Target, a sigma-54 factor interaction domain-containing protein from Bacteroidota: MEYFLEIYSKKYKVPSKRLNASTLKRLEKHNWPGNIRELQHSVERAVIMSESSILQPSDFFLSPVEDSQSETISTSNMNLEETEKMLIRKVIDKHGGNISKAAKELGLTRASLYRRIEKYGI
Starting binder, a nanobody: QVQLVEYGGGSVQAGGYLRLSCVASGSLSRFINMGWYRQAPGKERELVASIIITGRTFYADSVKGRFTISRDNAKNTVYLQMNSLKPEDTAVYYCAAFEIDDDNGDYWGQGTQVTVSS

Predicted starting complex, target first:
Amino acid sequence: MEYFLEIYSKKYKVPSKRLNASTLKRLEKHNWPGNIRELQHSVERAVIMSESSILQPSDFFLSPVEDSQSETISTSNMNLEETEKMLIRKVIDKHGGNISKAAKELGLTRASLYRRIEKYGI
Amino acid sequence: QVQLVEYGGGSVQAGGYLRLSCVASGSLSRFINMGWYRQAPGKERELVASIIITGRTFYADSVKGRFTISRDNAKNTVYLQMNSLKPEDTAVYYCAAFEIDDDNGDYWGQGTQVTVSS
């Protein structure tokens, strides 16, 4: 962990970043499904995005764990849903309500597109 | 299998009106969208109007403001009200319905002739 912090601090020409005990504990609890590459990307993002010299657990955008601090992920999901809704509406409008063509362009089955139409009230 | 039957075609003078009906043999709730298409001799078939399962409607630019698509789920029927008809609207009009389930395919009526005289 300290090795990656040194590498990325130097690469991006920022003050050396450090971990506190709370951040280290949170990282140890996280399941790293993407293995070492996921860890490297998480550290790189944290070094770039952090405003302080000591990285906080909030500086890492980790998958939800049984920790009650997963609210950031919920906000990200809302933005993705808004983007998906707008894209689907735009593609349906583009094809003049031809749902088969819209589904094909979106890479969805008609059944999958129907569920999204219902979900978003399109 | 679902059958679609068109009614209401015929001959009319320019400036006149017609109302087409498309009666389905089953519930319309199985279709993600339904629409009216037309084909004039020597031309490609074109979408005229469409209604999706939420009730949103879509129109070709050539008919916008003159034609209205609607549907009655209780009667398993989709309508096309055609006002201010022009000779250019002369075509065979087809009803089409597209299932939510990709595996069940698409359904087309046999077509009804609409002829608009000058």

Proteins of this family typically activate bacterial transcription together with sigma-54. The site considered here lies on the target's helices, from Arg89 to Asp93 and from Ile99 to Ile117, and on the loops beside them, including Gly96 to Asn98, Thr109 and Ile122. Residues are numbered sequentially along each chain, so binder numbers do not follow an antibody scheme. Structures and outcomes alike are computed: each change in binding is a prediction, and none has been measured. The starting binder has no reliably modelled pose, so its contacts cannot be assigned.

The first mutant carries D102L, in CDR3. Asp102 is acidic, but its partners on the target are unknown at this stage. Probably, D102L leaves the binder binding the target less tightly, by prediction, and the starting design stays the best so far. The mutant's pose is no more certain, so the contacts do not explain the result; one possibility is that a charge useful near a basic target residue is lost.

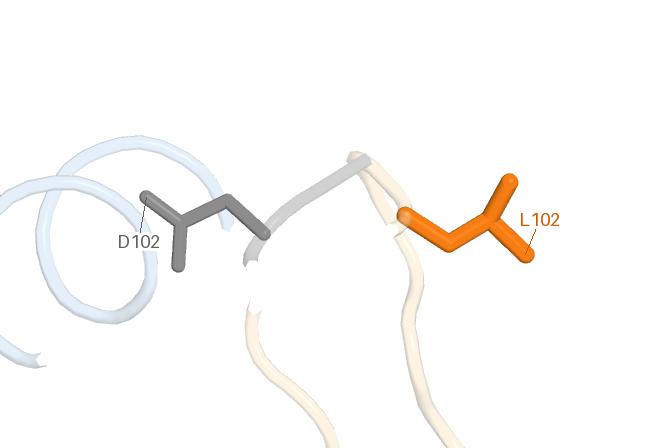
The D102L mutation in the binder, old side chain gray and new one orange, with the old binder laid onto the new pose and no target residue (blue elsewhere) close enough to be drawn. In every panel, a dashed line is a polar contact in that particular model; the text counts only contacts that most of the models share.

The next mutant again starts from the original binder and carries N33Q, in CDR1. Asn33, too, has no assignable contacts. On a quick look, N33Q seems to help predicted binding, and it is carried forward. In the modelled complex the Gln33 side chain hydrogen-bonds to the backbone of the target's Gly97 and Ile99 and rests against Ile99. The longer amide probably reaches these backbone groups better than asparagine does.

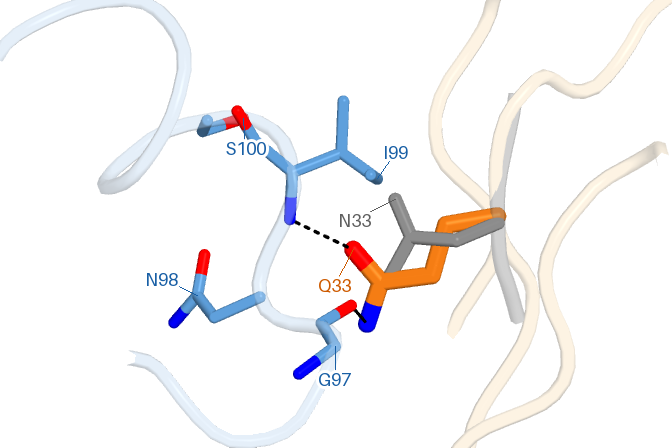
The N33Q mutation in the binder, beside Gly97, Asn98, Ile99 and Ser100 of the target.

Three mutations then come together: Q33E, S50D and D106G. Gln33 makes the contacts just described, Ser50 in CDR2 hydrogen-bonds through its side chain to the backbone of the target's Gly97, and Asp106 in CDR3 forms a salt bridge with the target's Arg110. The predicted change in binding for Q33E, S50D and D106G is a large decrease, and the best design so far is unchanged. No reliable pose remains. Losing the negative charge opposite Arg110 is a plausible contributor, but the three effects cannot be separated.

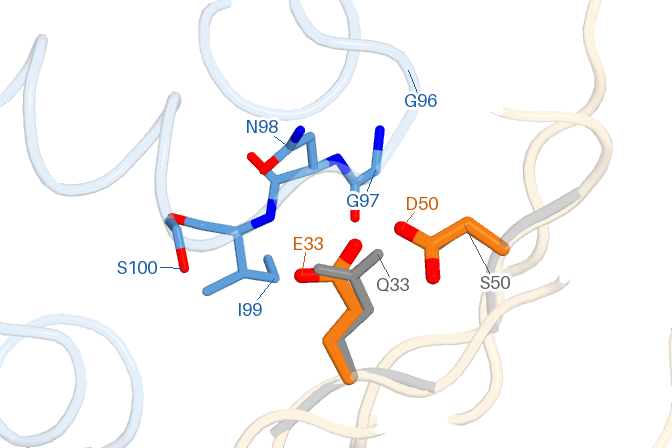
Q33E and S50D in the binder, laid onto the earlier design's pose, near Gly96, Gly97, Asn98, Ile99 and Ser100 of the target.

Another triple mutant combines Q33K, F98W and I100E. Gln33 holds the Gly97 and Ile99 backbone, Phe98 only grazes the target's Ser100 and Arg110, and Ile100 packs against Ala111 and Tyr114 while its backbone hydrogen-bonds to that of Ala111. Probably, the three together leave the binder binding the target much less tightly, as modelled, and they are dropped. The pose is lost; a charged glutamate replacing a greasy isoleucine is one likely cause among three candidates.

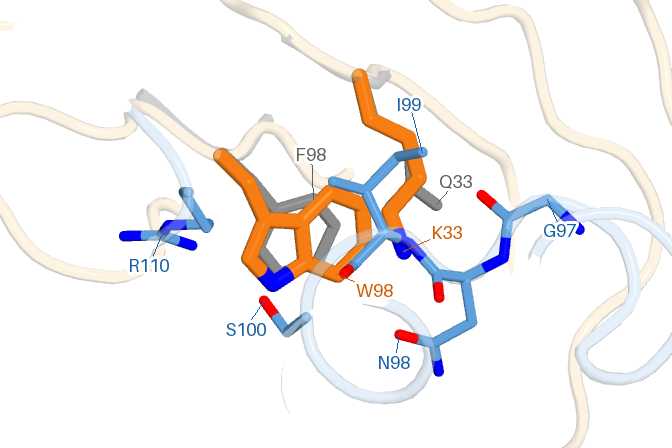
Q33K and F98W in the binder, laid onto the earlier design's pose, near Gly97, Asn98, Ile99, Ser100 and Arg110 of the target.

M34F tests a CDR1 residue that has no lasting contact with the target. On a quick look, M34F seems to hurt predicted binding, and Met34 is kept. Phe34 does not touch the target either. The one recorded loss is the packing of the binder's Ile32 on the target's Arg110, so the larger aromatic ring may act indirectly, by disturbing its neighbours.

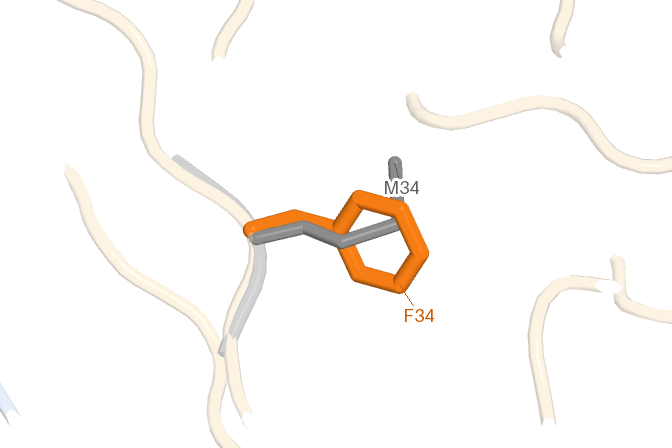
The M34F mutation in the binder, with no target residue close enough to be drawn.

The next mutant joins F58L, F98I and D102N. Phe58, in CDR2, packs on the target's Ile92, Asp93, Gly96 and Gly97; Phe98 has only marginal contact with Ser100 and Arg110; Asp102 packs on Thr109 and Arg110, with a salt bridge and a side-chain hydrogen bond to the backbone of Arg110. For F58L, F98I and D102N, the predicted change in binding is a large decrease, and none is carried forward. The pose is no longer dependable. A smaller, non-aromatic residue at 58 and a neutral one at 102 both plausibly cost something, though the shares are unknown.

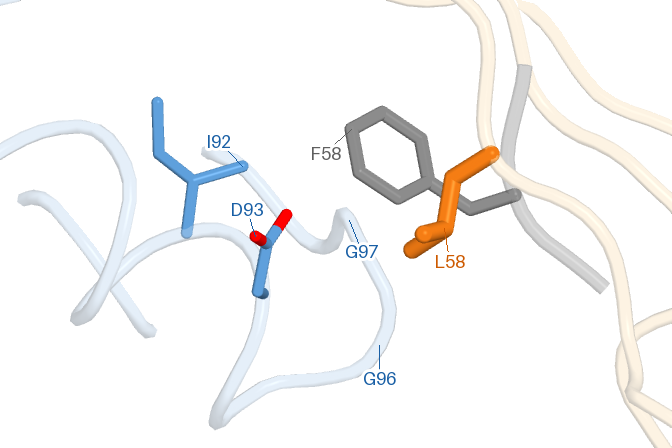
The F58L mutation in the binder, facing Ile92, Asp93, Gly96 and Gly97 of the target.

I100Q changes one CDR3 residue alone. Ile100 packs on the target's Ala111 and Tyr114 and shares a backbone-to-backbone hydrogen bond with Ala111. Probably, I100Q leaves the binder binding the target less tightly, according to the model, and Ile100 stays. The pose becomes uncertain. Polar glutamine is likely a poorer match than isoleucine for this largely nonpolar patch.

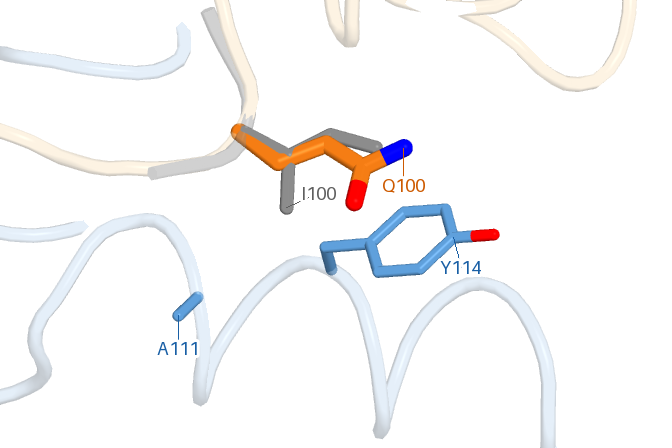
The I100Q mutation in the binder, beside Ala111 and Tyr114 of the target.

F98Q replaces the CDR3 phenylalanine that lightly touches the target's Ser100 and Arg110. On a quick look, F98Q seems to help predicted binding, and it joins the best design so far. The Gln98 side chain hydrogen-bonds to Asn98 and Ser100 and to the backbone of Ile99 and Ser100. Meanwhile Gln33 loses its hydrogen bonds to Gly97 and Ile99, and Ile32 its packing on Arg110. The polar amide probably suits this polar stretch better than an aromatic ring, enough to outweigh those losses.

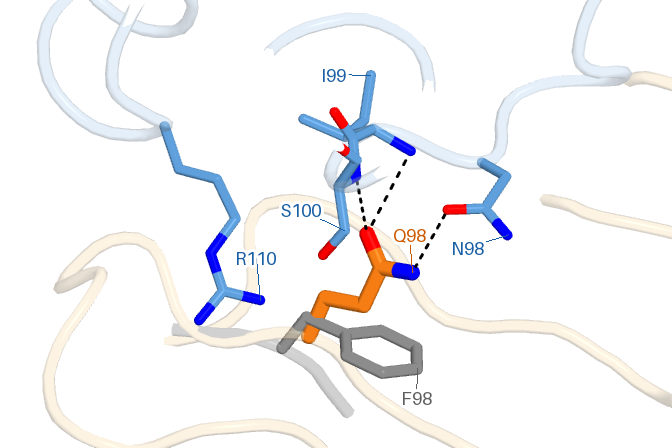
The F98Q mutation in the binder, near Asn98, Ile99, Ser100 and Arg110 of the target.

F58W, E99D and D101Y come next, as one mutant. Phe58 packs on Ile92, Asp93, Gly96 and Gly97 of the target, Glu99 hydrogen-bonds to Arg110 through its backbone, and Asp101 merely brushes Arg110. The predicted change in binding for F58W, E99D and D101Y is an increase, and all three are carried forward. Trp58 keeps the packing and adds a hydrogen bond to Asp93, Asp99 keeps its backbone bond, and Tyr101 packs on Ala111 and Tyr114. The added aromatic contact may help, but no single mutation can be credited.

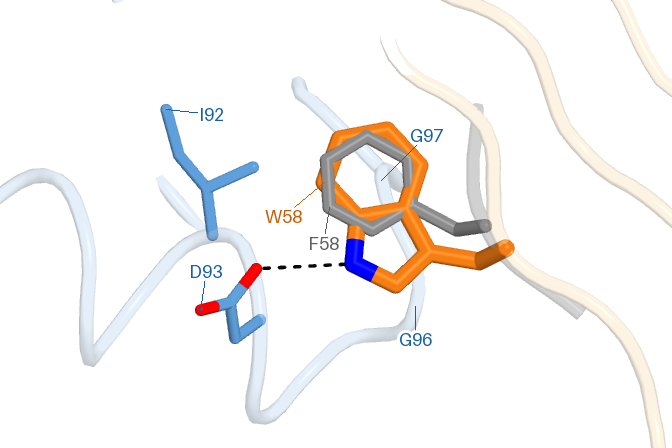
The F58W mutation in the binder, against Ile92, Asp93, Gly96 and Gly97 of the target.

G105D alters a CDR3 glycine whose backbone hydrogen-bonds to the target's Arg110. Probably, G105D leaves the binder binding the target less tightly, as predicted, and Gly105 remains. Asp105 has only slight contact with Arg110, and Tyr101 loses its packing on Tyr114, although Gln98 and Ile32 gain contacts. An acid near an arginine might look favorable, yet here it does not seem to repay the lost backbone bond.

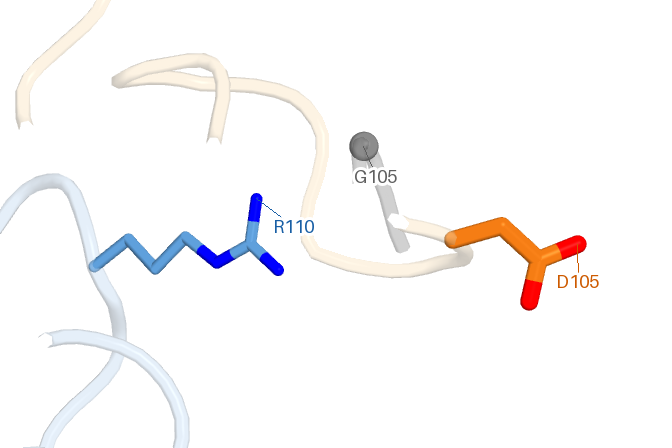
The G105D mutation in the binder, next to Arg110 of the target.

R56G, D103S and G105R are then made together. Arg56, in CDR2, forms a salt bridge with the target's Asp93 and packs on Arg89 despite the like charge; Asp103 packs on Thr109 and hydrogen-bonds to Arg110 through its backbone, and to the backbone of Arg110 through its side chain; Gly105 offers its backbone to Arg110. On a quick look, the trio seems to hurt predicted binding badly, and it is set aside. Gly56 has no stable contact, Ser103 loses the side-chain hydrogen bond, and Arg105 keeps the backbone one. The missing salt bridge is a likely cost, though not an isolated one.

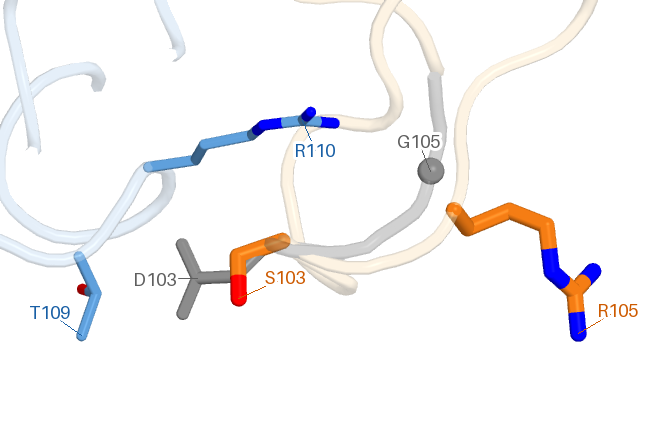
D103S and G105R in the binder, near Thr109 and Arg110 of the target.

I53L is a conservative change in CDR2, where Ile53 packs on the target's Tyr114. The predicted change in binding for I53L is a decrease, and Ile53 is retained. Leu53 packs on the same tyrosine, so the listed contacts do not explain the loss; a slightly different fit of the side chain is possible.

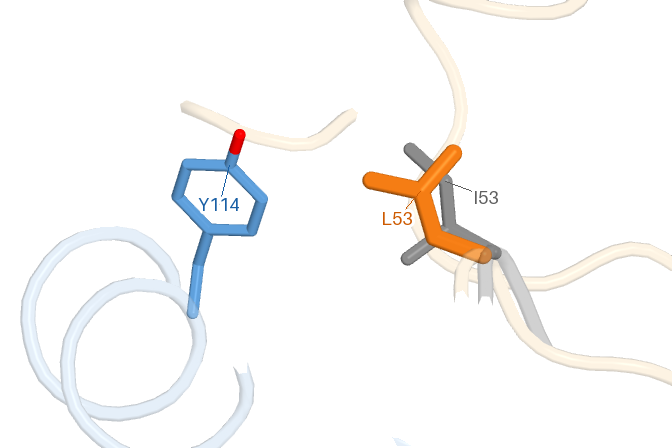
The I53L mutation in the binder, against Tyr114 of the target.

Q98N shortens the side chain that hydrogen-bonds to the target's Asn98 and to the backbone of Ile99 and Ser100. Probably, Q98N leaves the binder binding the target much less tightly, in the model's estimate, and Gln98 stays. Asn98 of the binder packs on Arg110 instead and makes none of those hydrogen bonds. Its amide is the same but probably does not reach far enough.

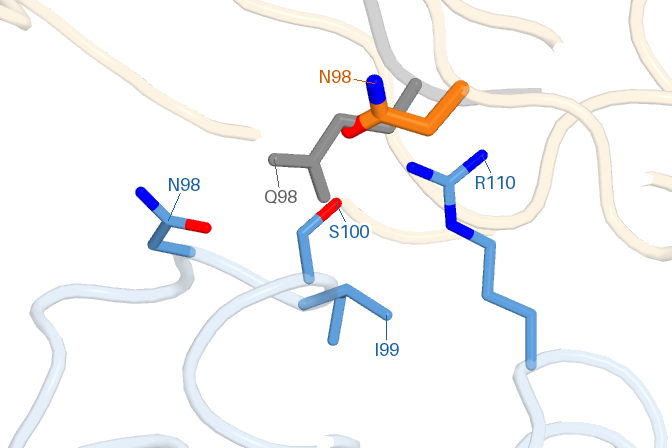
The Q98N mutation in the binder, near Asn98, Ile99, Ser100 and Arg110 of the target.

The next mutant unites Q33E, D102V and D106Y. In the best design so far Gln33 makes only light contact with the target's Gly97 and Ile99, Asp102 hydrogen-bonds to Arg110 through its backbone, and Asp106 has its salt bridge with Arg110. On a quick look, the combination seems to hurt predicted binding severely, and it is rejected. No trustworthy pose survives. Removing two acids near Arg110 probably weakens the charge match, but Q33E may contribute as well.

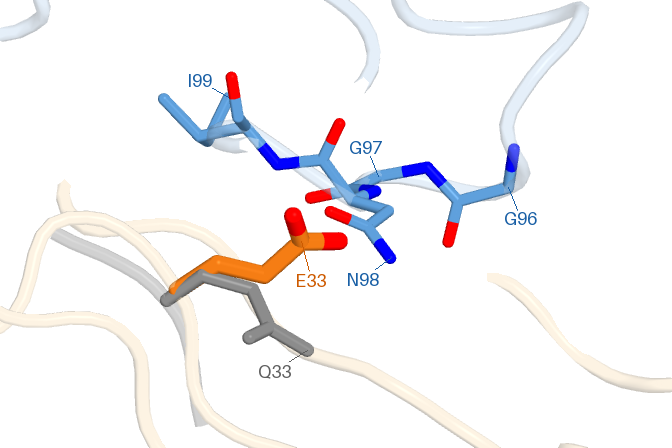
The Q33E mutation in the binder, laid onto the earlier design's pose, near Gly96, Gly97, Asn98 and Ile99 of the target.

I52T changes a CDR2 isoleucine that packs on the target's Gly97 and Ile99. The predicted change in binding for I52T is a large decrease, and Ile52 is kept. Thr52 still packs on Ile99 but not on Gly97. Gln33 regains its backbone hydrogen bonds, while Thr54 loses its packing on Ile122 and Arg56 its packing on Arg89. The smaller, more polar side chain probably fills this nonpolar spot less well.

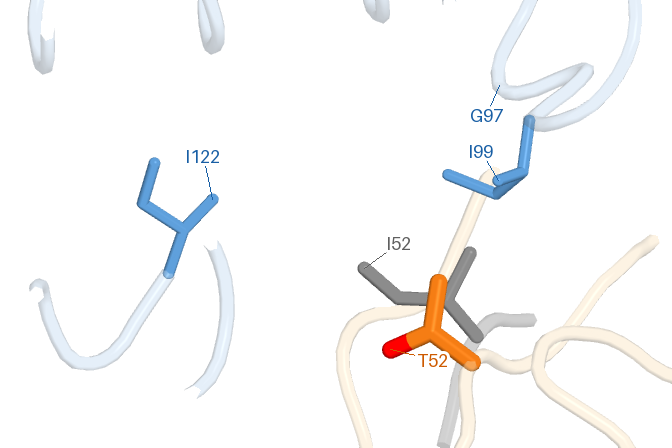
The I52T mutation in the binder, near Gly97, Ile99 and Ile122 of the target.

I52S, R56A and I100L are combined in another mutant. Ile52 packs on Gly97 and Ile99 of the target, Arg56 pairs with Asp93 and packs on Arg89, and Ile100 packs on Tyr114. Probably, these three leave the binder binding the target much less tightly, by prediction, and none is carried forward. The pose is not dependable. The lost nonpolar surface at 52 and the lost charge at 56 are both plausible causes.

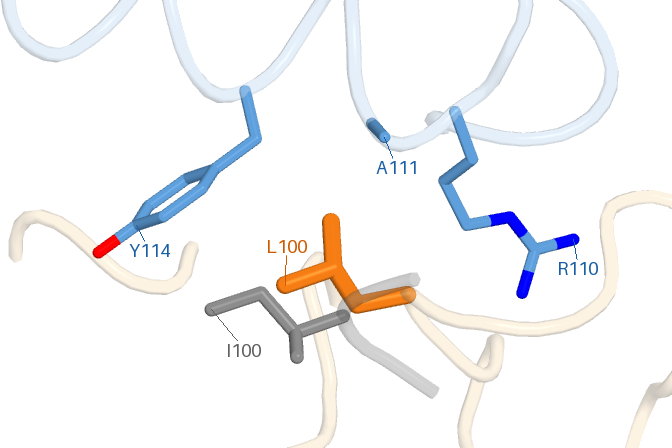
The I100L mutation in the binder, laid onto the earlier design's pose, near Arg110, Ala111 and Tyr114 of the target.

The overall best is therefore the design carrying N33Q, F98Q, F58W, E99D and D101Y, with a large predicted improvement over the start and a confidently modelled interface.

Final binder: QVQLVEYGGGSVQAGGYLRLSCVASGSLSRFIQMGWYRQAPGKERELVASIIITGRTWYADSVKGRFTISRDNAKNTVYLQMNSLKPEDTAVYYCAAQDIYDDNGDYWGQGTQVTVSS

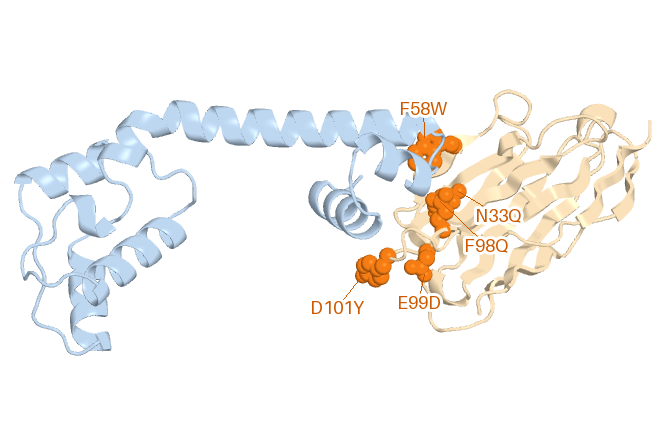
The whole final complex, target pale blue and binder pale orange, with the side chains that differ from the start shown as orange spheres.

For this target, the predictions favor a binder that does three things. First, it offers nonpolar side chains to Gly97, Ile99, Ala111 and Tyr114. Isoleucine is preferred at 52, 53 and 100: threonine at 52, leucine at 53 and glutamine at 100 each do worse alone. Tyrosine at 101 and tryptophan at 58 accompany an improvement, though only as part of a group. Second, it meets the polar stretch from Asn98 to Ser100 with a side chain of the right length: glutamine at 98 is favored over both phenylalanine and the shorter asparagine. Glutamine at 33 helps at first, but its contacts fade once Gln98 is present. Third, it matches charge, with acids near Arg110, notably Asp106, and Arg56 facing Asp93; support here is weaker, because changes at 56 and 106 are tried only in combination. Gly105 is best left alone, since aspartate there is predicted to weaken binding, and so is Met34, which matters despite not touching the target. What the predictions advise against is polar replacements for the core isoleucines, a shortened residue 98, and the loss of several charged contacts at once.